The target is bacterial 5-hydroxyisourate hydrolase.

Target sequence: MKRLTTHVLDTAKGKPGSNIKIELYSLQNGRELIKTLTTNSDGRTDEPLLEGDAFNHGQWELVFHVGNYFSETQNTDATMPFLDEIPLRFSISSDAHYHVPLLVSPWSYSTYRGS

Starting minibinder: SEEEERVIKAMVRELMRRLGIPDNEYGMEFLFDMVRDGLPESEIIRLLRQIFPGLSEEKLRRAYEEARRVYEELRRRFQ

Folding the sequences together gives this model.
Amino acid sequence: MKRLTTHVLDTAKGKPGSNIKIELYSLQNGRELIKTLTTNSDGRTDEPLLEGDAFNHGQWELVFHVGNYFSETQNTDATMPFLDEIPLRFSISSDAHYHVPLLVSPWSYSTYRGS
Amino acid sequence: SEEEERVIKAMVRELMRRLGIPDNEYGMEFLFDMVRDGLPESEIIRLLRQIFPGLSEEKLRRAYEEARRVYEELRRRFQ
């Protein structure tokens, strides 16, 4: 079933990244905010970021707001965190499940394309 | 589905027990997702080093192999 989903893992603590704000932008005609969600206690969202008629081929961007998360959970600098907003730009080019997770610590991050 | 999630969580817990990998149930869920999604072995191992930073190369490879076996079993049951 075609959809866009994510999952956040806090690799510094080995725990889900919960209560992290995620913004989804479409980049088709400029940069347009489509949806805002927060990760739940499992580091997932309670609904897909895209599904049904909202799922379209094209260029997309997820923005993960991790700065406050790390300052609250790991005592990093709340005023000027090293990682605050993490943008991930990617393409959807088929009607499939796109899983775009974030592996993150206060010092680094990774993503990959799953399904 | 909720049922698939529960089966996955139970299998992840069993895998952790068999491998002796404590305290990172969520990291094993990521491993399972990567295997299911068909990422190359080398890429999975690279990401696993970030997820399980204290594990030896041998344990990382064993975790991958066990997850692959569990995934193949699930695939037969749900296909």

All structures and binding outcomes here are computed rather than measured, and may be mistaken.

## Candidate 1

The starting binder is the first reference. Its aspartate 33 goes to proline and leucine 39 to phenylalanine. Asp33, in helix 2, forms a salt bridge with target Arg44, and loop residue Leu39 rests against target Tyr112. Compared with the reference, this candidate shows a large predicted loss of affinity. No reliable binding pose emerges. Proline may disrupt the helix, but the two mutations cannot be separated.

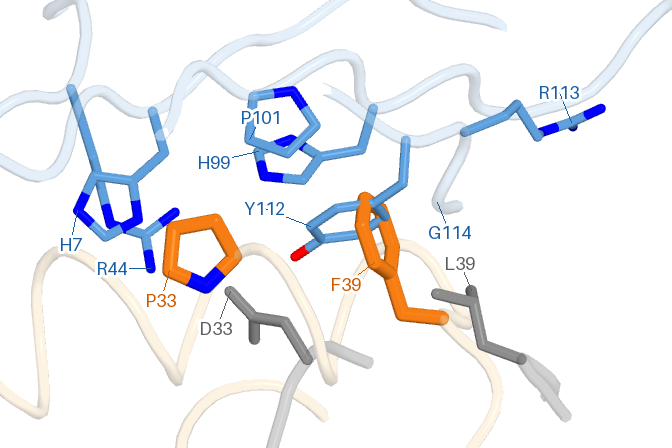
Aspartate 33 to proline and leucine 39 to phenylalanine, overlaid on the reference pose near target Arg44 and Tyr112, with old side chains gray, new ones orange and target residues blue. These views use one predicted model apiece and draw its polar contacts as dashes; some don't hold up in repeat predictions, and the text doesn't count them.

## Candidate 2

In helix 2, methionine 34 goes to alanine and aspartate 37 to leucine. Met34 touches target Tyr112, while Asp37 lies against target Gly114 and hydrogen-bonds to Ser115. When binding is modelled, the result is a loss. The binder cannot be placed confidently, perhaps because it gives up both nonpolar surface and a hydrogen-bonding side chain.

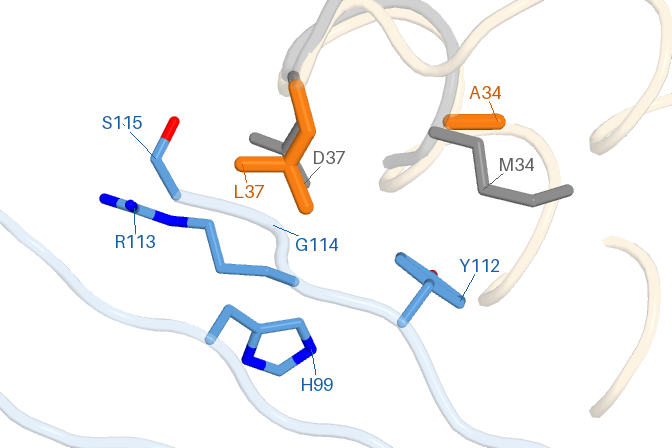
Methionine 34 to alanine and aspartate 37 to leucine, overlaid on the reference pose near target Tyr112 and Ser115.

## Candidate 3

In helix 3, leucine 47 goes to lysine and glutamine 50 to methionine. Leu47 contacts target Leu103 and Tyr112, and Gln50 hydrogen-bonds to target Ser110. Affinity is estimated to be higher, and this becomes the reference.

Lys47 keeps the packing and bonds to target Ser110, while Met50 covers target Leu103, Tyr109 and Ser110. Lysine's hydrocarbon stem and polar tip plausibly suit this mixed surface, though either mutation could be responsible. Elsewhere, binder Tyr26 gains a hydrogen bond to target Asp42, and binder Asp33 loses its salt bridge.

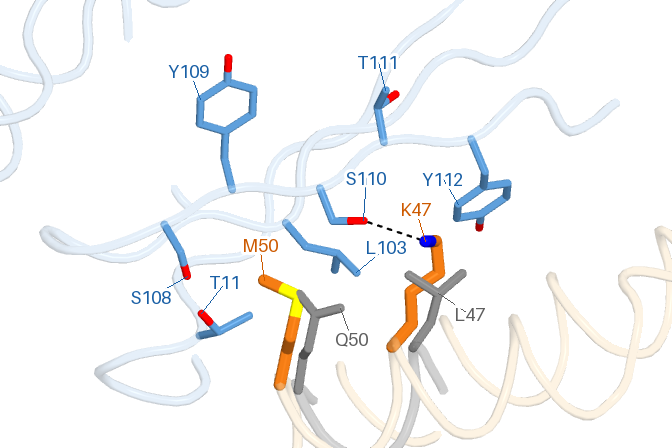
Leucine 47 to lysine and glutamine 50 to methionine, beside target Leu103, Ser110 and Tyr112.

## Candidate 4

Methionine 11 goes to leucine, aspartate 37 to serine and glutamate 58 to alanine. Only Asp37 steadily touches the target, at Gly114 and Ser115. The binder carrying all three shows a large predicted gain in affinity and becomes the reference.

Ser37 preserves those contacts, binder Asp33 gains hydrogen bonds to target Tyr112 and Ser115, and binder Arg36 settles against Ser115. A small, neutral serine may suit the target's C-terminus better than an acid, though the mutations in helices 1 and 4, still off the interface, could contribute.

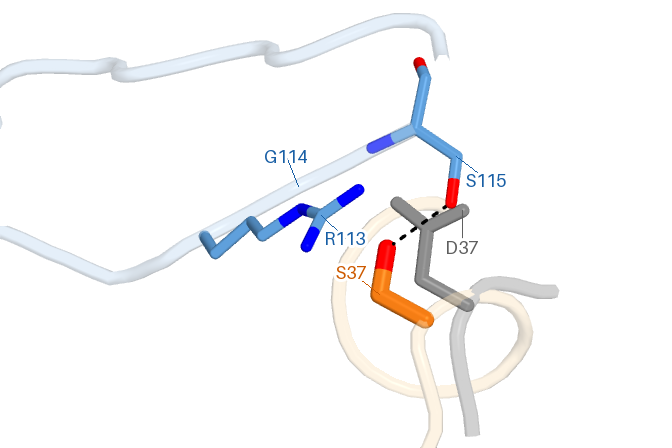
Aspartate 37 to serine, beside target Gly114 and Ser115.

## Candidate 5

In helix 2, tyrosine 26 goes to tryptophan and phenylalanine 30 to leucine. Tyr26 meets target Pro16 and Asp42, and Phe30 nestles among target His7, Leu9, Pro101, Leu103 and Tyr112. Modelled binding falls far below the reference's. Trp26 touches target His7 and Pro16 but lacks the Asp42 bond, and Leu30 misses His7 and Pro101. Both the lost bond and the underfilled site probably matter.

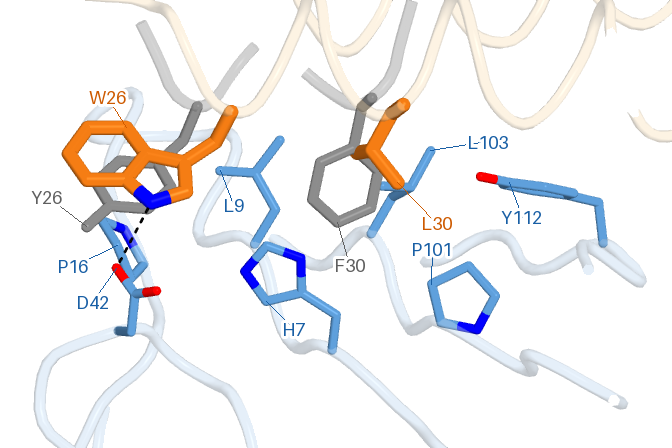
Tyrosine 26 to tryptophan and phenylalanine 30 to leucine, near target His7, Asp42 and Pro101.

## Candidate 6

Methionine 34 goes to tryptophan, methionine 50 to glutamine and isoleucine 51 to threonine. On the target, Met34 touches Tyr112, Met50 touches Tyr109 and Ser110, and Ile51 touches Leu9 and Leu103. Affinity is estimated to be far lower. Trp34 adds contacts, including a hydrogen bond to target Tyr112, but Gln50 and Thr51 only graze the target. Polar replacements likely loosen helix 3's hold on the target's strands.

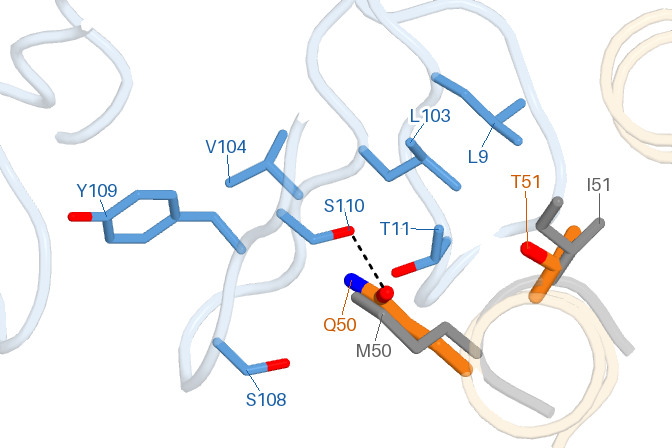
Methionine 50 to glutamine and isoleucine 51 to threonine, near target Leu9, Thr11 and Leu103.

## Candidate 7

Leucine 39, against target Tyr112, goes to tyrosine, and isoleucine 51, against target Leu9 and Leu103, goes to valine. Relative to the reference, this binder shows a large predicted loss of affinity. Yet Tyr39 adds a hydrogen bond to the backbone of target Arg113, and the smaller Val51 still reaches both leucines. The contacts do not explain the loss.

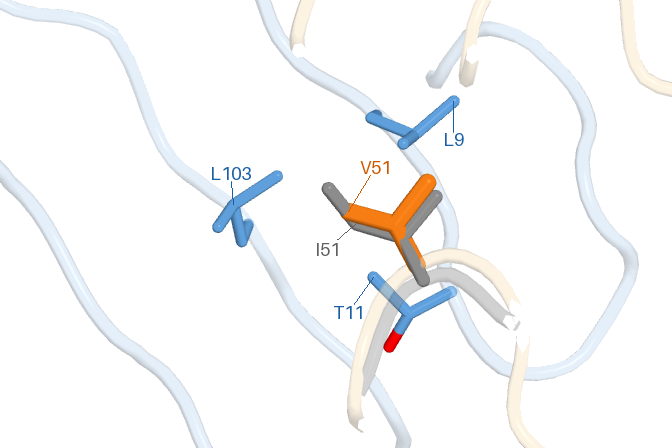
Isoleucine 51 to valine, beside target Leu9 and Leu103.

## Candidate 8

Tyrosine 26 goes to histidine and aspartate 33 to serine. Tyr26 hydrogen-bonds to target Asp42, and Asp33 to target Tyr112 and the Ser115 backbone. The computed result for binding is a large loss. His26 retains only target Pro16, Ser33 keeps only the Tyr112 bond, and binder Ser37 loses one bond to Ser115. The shorter side chains apparently cannot span the same gaps.

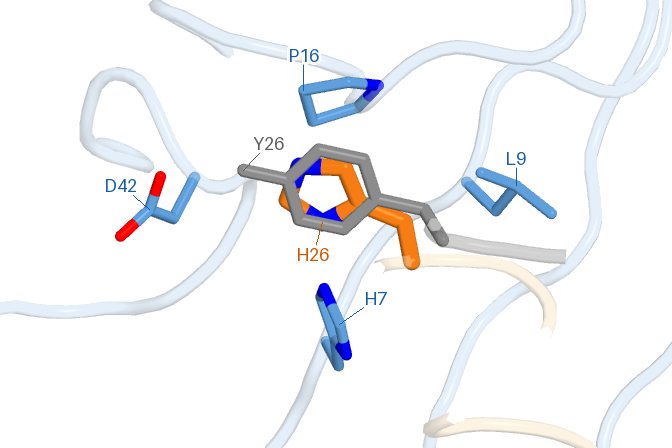
Tyrosine 26 to histidine, near target Pro16 and Asp42.

## Candidate 9

In helix 4, valine 70 goes to methionine and phenylalanine 78 to leucine. Neither original residue has lasting contact with the target. Estimated affinity is higher, so both mutations join the reference. The new residues also stay off the interface. Contacts offer no explanation, although packing within the binder might have improved.

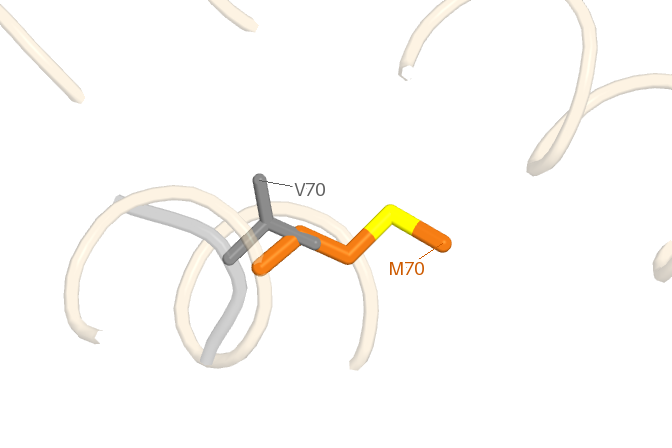
Valine 70 to methionine, with no target residue close enough to draw.

## Candidate 10

Asparagine 24, in a loop touching target Gly14, goes to glutamine, and phenylalanine 30, on the patch around target Leu9, goes to isoleucine. Against the reference, the binder shows a predicted loss of affinity. Gln24 makes no stable contact, and Ile30 misses target His7 and Pro101, as leucine did. This suggests that covering the patch takes the ring's reach.

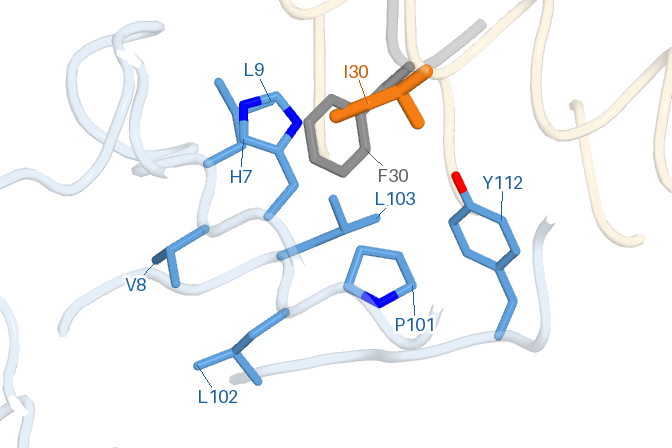
Phenylalanine 30 to isoleucine, among target His7, Leu9, Pro101 and Leu103.

## Candidate 11

Tyrosine 26 goes to phenylalanine and serine 37 to asparagine. Tyr26 bonds to target Asp42, and Ser37 to target Ser115. Modelled binding comes out below the reference's. Phe26 still lies against target Pro16 and Asp42 but has no hydroxyl to bond with, and Asn37 loses the bond to the Ser115 backbone. Either missing hydrogen bond could account for the decline.

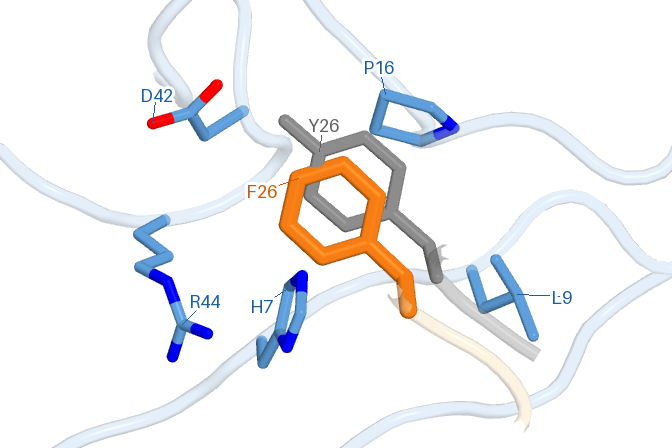
Tyrosine 26 to phenylalanine, near target His7, Pro16 and Asp42.

## Candidate 12

Arginine 36 goes to glycine and serine 37 to lysine. Both original residues hydrogen-bond to target Ser115. Affinity is estimated to be much lower than the reference's. Gly36 loses contact, and Lys37 merely brushes target Gly114 and Ser115. Releasing the target's tail is a likely cause, and flexible glycine may also weaken helix 2.

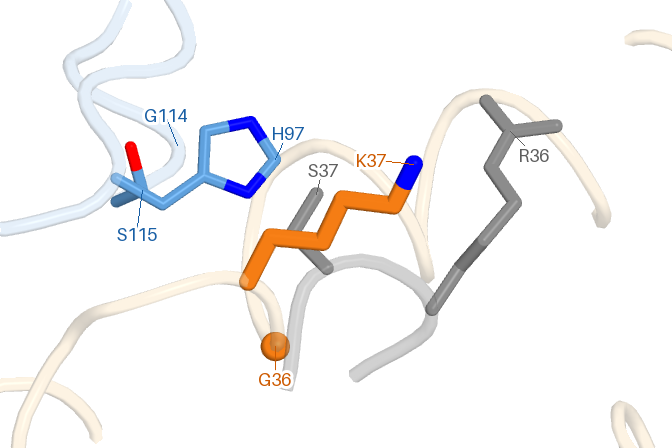
Arginine 36 to glycine and serine 37 to lysine near target Gly114 and Ser115, with the reference overlaid on the new pose.

## Candidate 13

Serine 37 goes to threonine and lysine 47 to tyrosine. Ser37 bonds to target Ser115, while Lys47 touches target Leu103 and Tyr112 and bonds to Ser110. This binder shows a steep predicted drop in affinity. Thr37 loses the Ser115 bonds, and Tyr47 gives up Leu103 and the Ser110 bond while bonding to the backbone of target Thr111. Extra bulk may spoil the fit at either site.

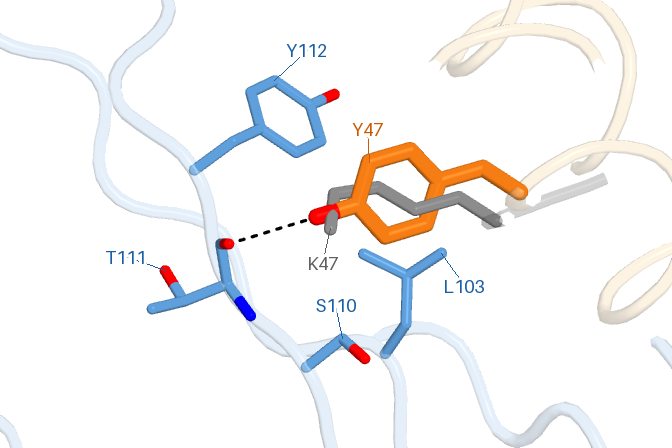
Lysine 47 to tyrosine, beside target Ser110, Thr111 and Tyr112.

## Candidate 14

Aspartate 33, bonded to target Tyr112 and Ser115, goes to glycine, and lysine 47, bonded to target Ser110, returns to leucine. When binding is computed, the result is a large loss. Leu47 keeps the packing without the bond, Gly33 makes no steady contact, and binder Arg36 lets go of Ser115. The thinner hydrogen-bond network probably contributes.

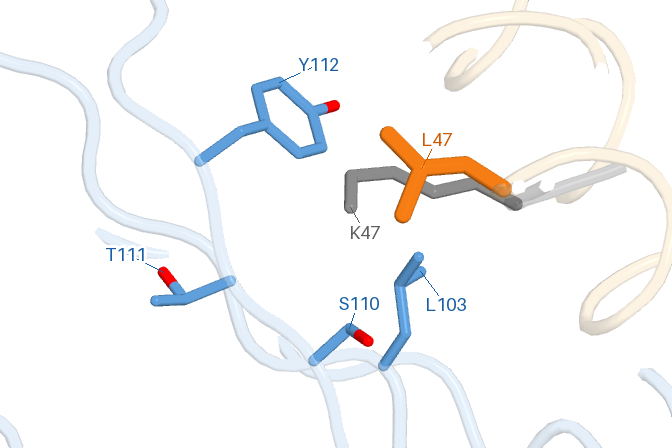
Lysine 47 to leucine, beside target Leu103, Ser110 and Tyr112.

## Candidate 15

Phenylalanine 30, on the patch around target Leu9, goes to valine, and arginine 36, bonded to the backbone of target Ser115, goes to phenylalanine. Estimated affinity is far below the reference's. The modelled complex is too uncertain to assign contacts. Valine is probably too small for the patch, and a phenyl ring cannot replace arginine's hydrogen bonding.

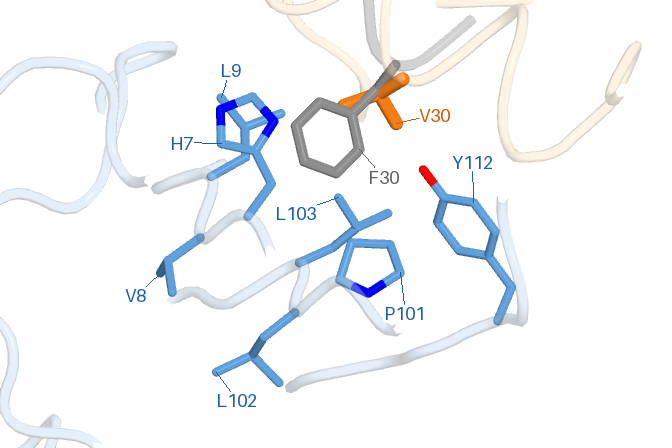
Phenylalanine 30 to valine, with target His7, Leu9, Pro101 and Leu103.

## Candidate 16

Serine 37 goes to asparagine, methionine 50 to tryptophan and isoleucine 51 to glutamate. On the target, Ser37 holds the tail, Met50 touches Tyr109 and Ser110, and Ile51 touches Leu9 and Leu103. Compared with the reference, the binder shows a large predicted loss of affinity. No dependable pose is found. Placing a charge against two leucines is a plausible cause, though it is not tested alone.

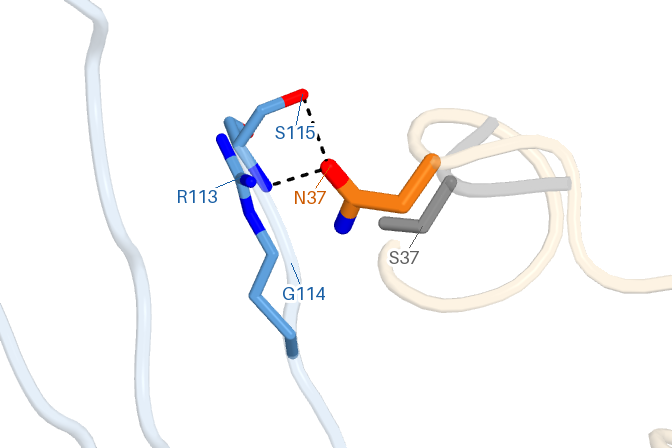
Serine 37 to asparagine, with target Gly114 and Ser115.

## Candidate 17

Serine 37, bonded to target Ser115, returns to aspartate, and leucine 39, against target Tyr112, goes to threonine. Modelled binding ends far below the reference's, and the binder's placement is uncertain. This fits a preference for serine at 37, but threonine also offers Tyr112 less nonpolar surface.

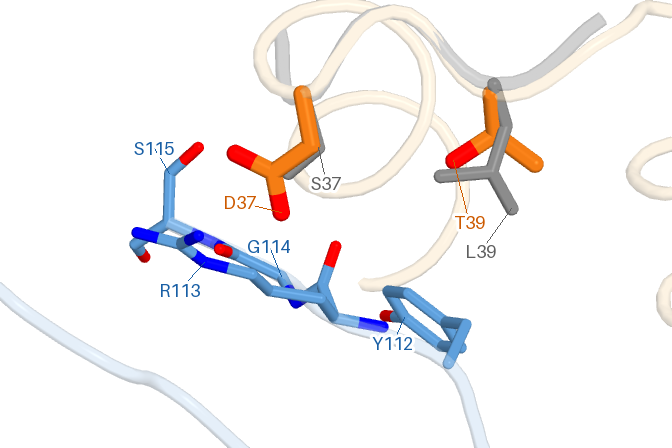
Serine 37 to aspartate and leucine 39 to threonine, overlaid on the reference pose near target Tyr112 and Ser115.

## What the target favors

The best design is candidate 9, which also carries the mutations of candidates 3 and 4. It is predicted to bind far better than the starting binder.

Final sequence: SEEEERVIKALVRELMRRLGIPDNEYGMEFLFDMVRSGLPESEIIRKLRMIFPGLSEAKLRRAYEEARRMYEELRRRLQ

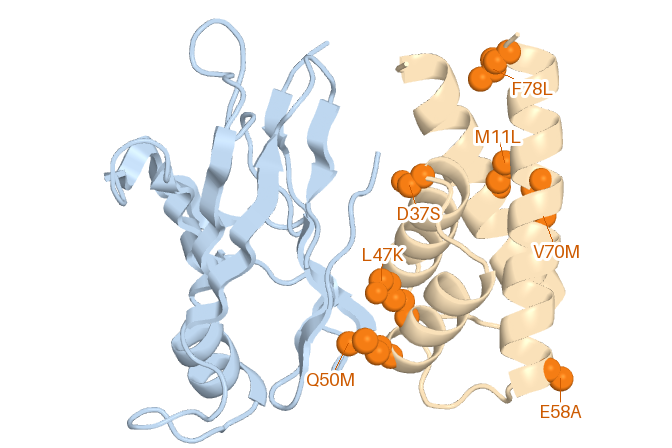
The final complex, with the target pale blue, the binder pale orange and side chains that differ from the start as orange spheres.

The predictions favor nonpolar cover for target Leu9, Leu103 and Tyr112. The binder supplies it with a phenylalanine ring at 30, isoleucine at 51, methionine at 34 and leucine at 39, while methionine at 50 extends the packing to target Tyr109.

Around that center, they favor hydrogen-bonding side chains of suitable reach: tyrosine at 26 for target Asp42, lysine at 47 for target Ser110, and aspartate at 33, arginine at 36 and a small serine at 37 for the target's tail.

They disfavor smaller aliphatic residues at 30, polar ones at 51, bulkier ones at 37, and proline or glycine at the tested helix 2 positions. Because every candidate combines mutations, these preferences remain inferences. Added contacts do not guarantee better predicted binding, and mutations away from the interface can improve it.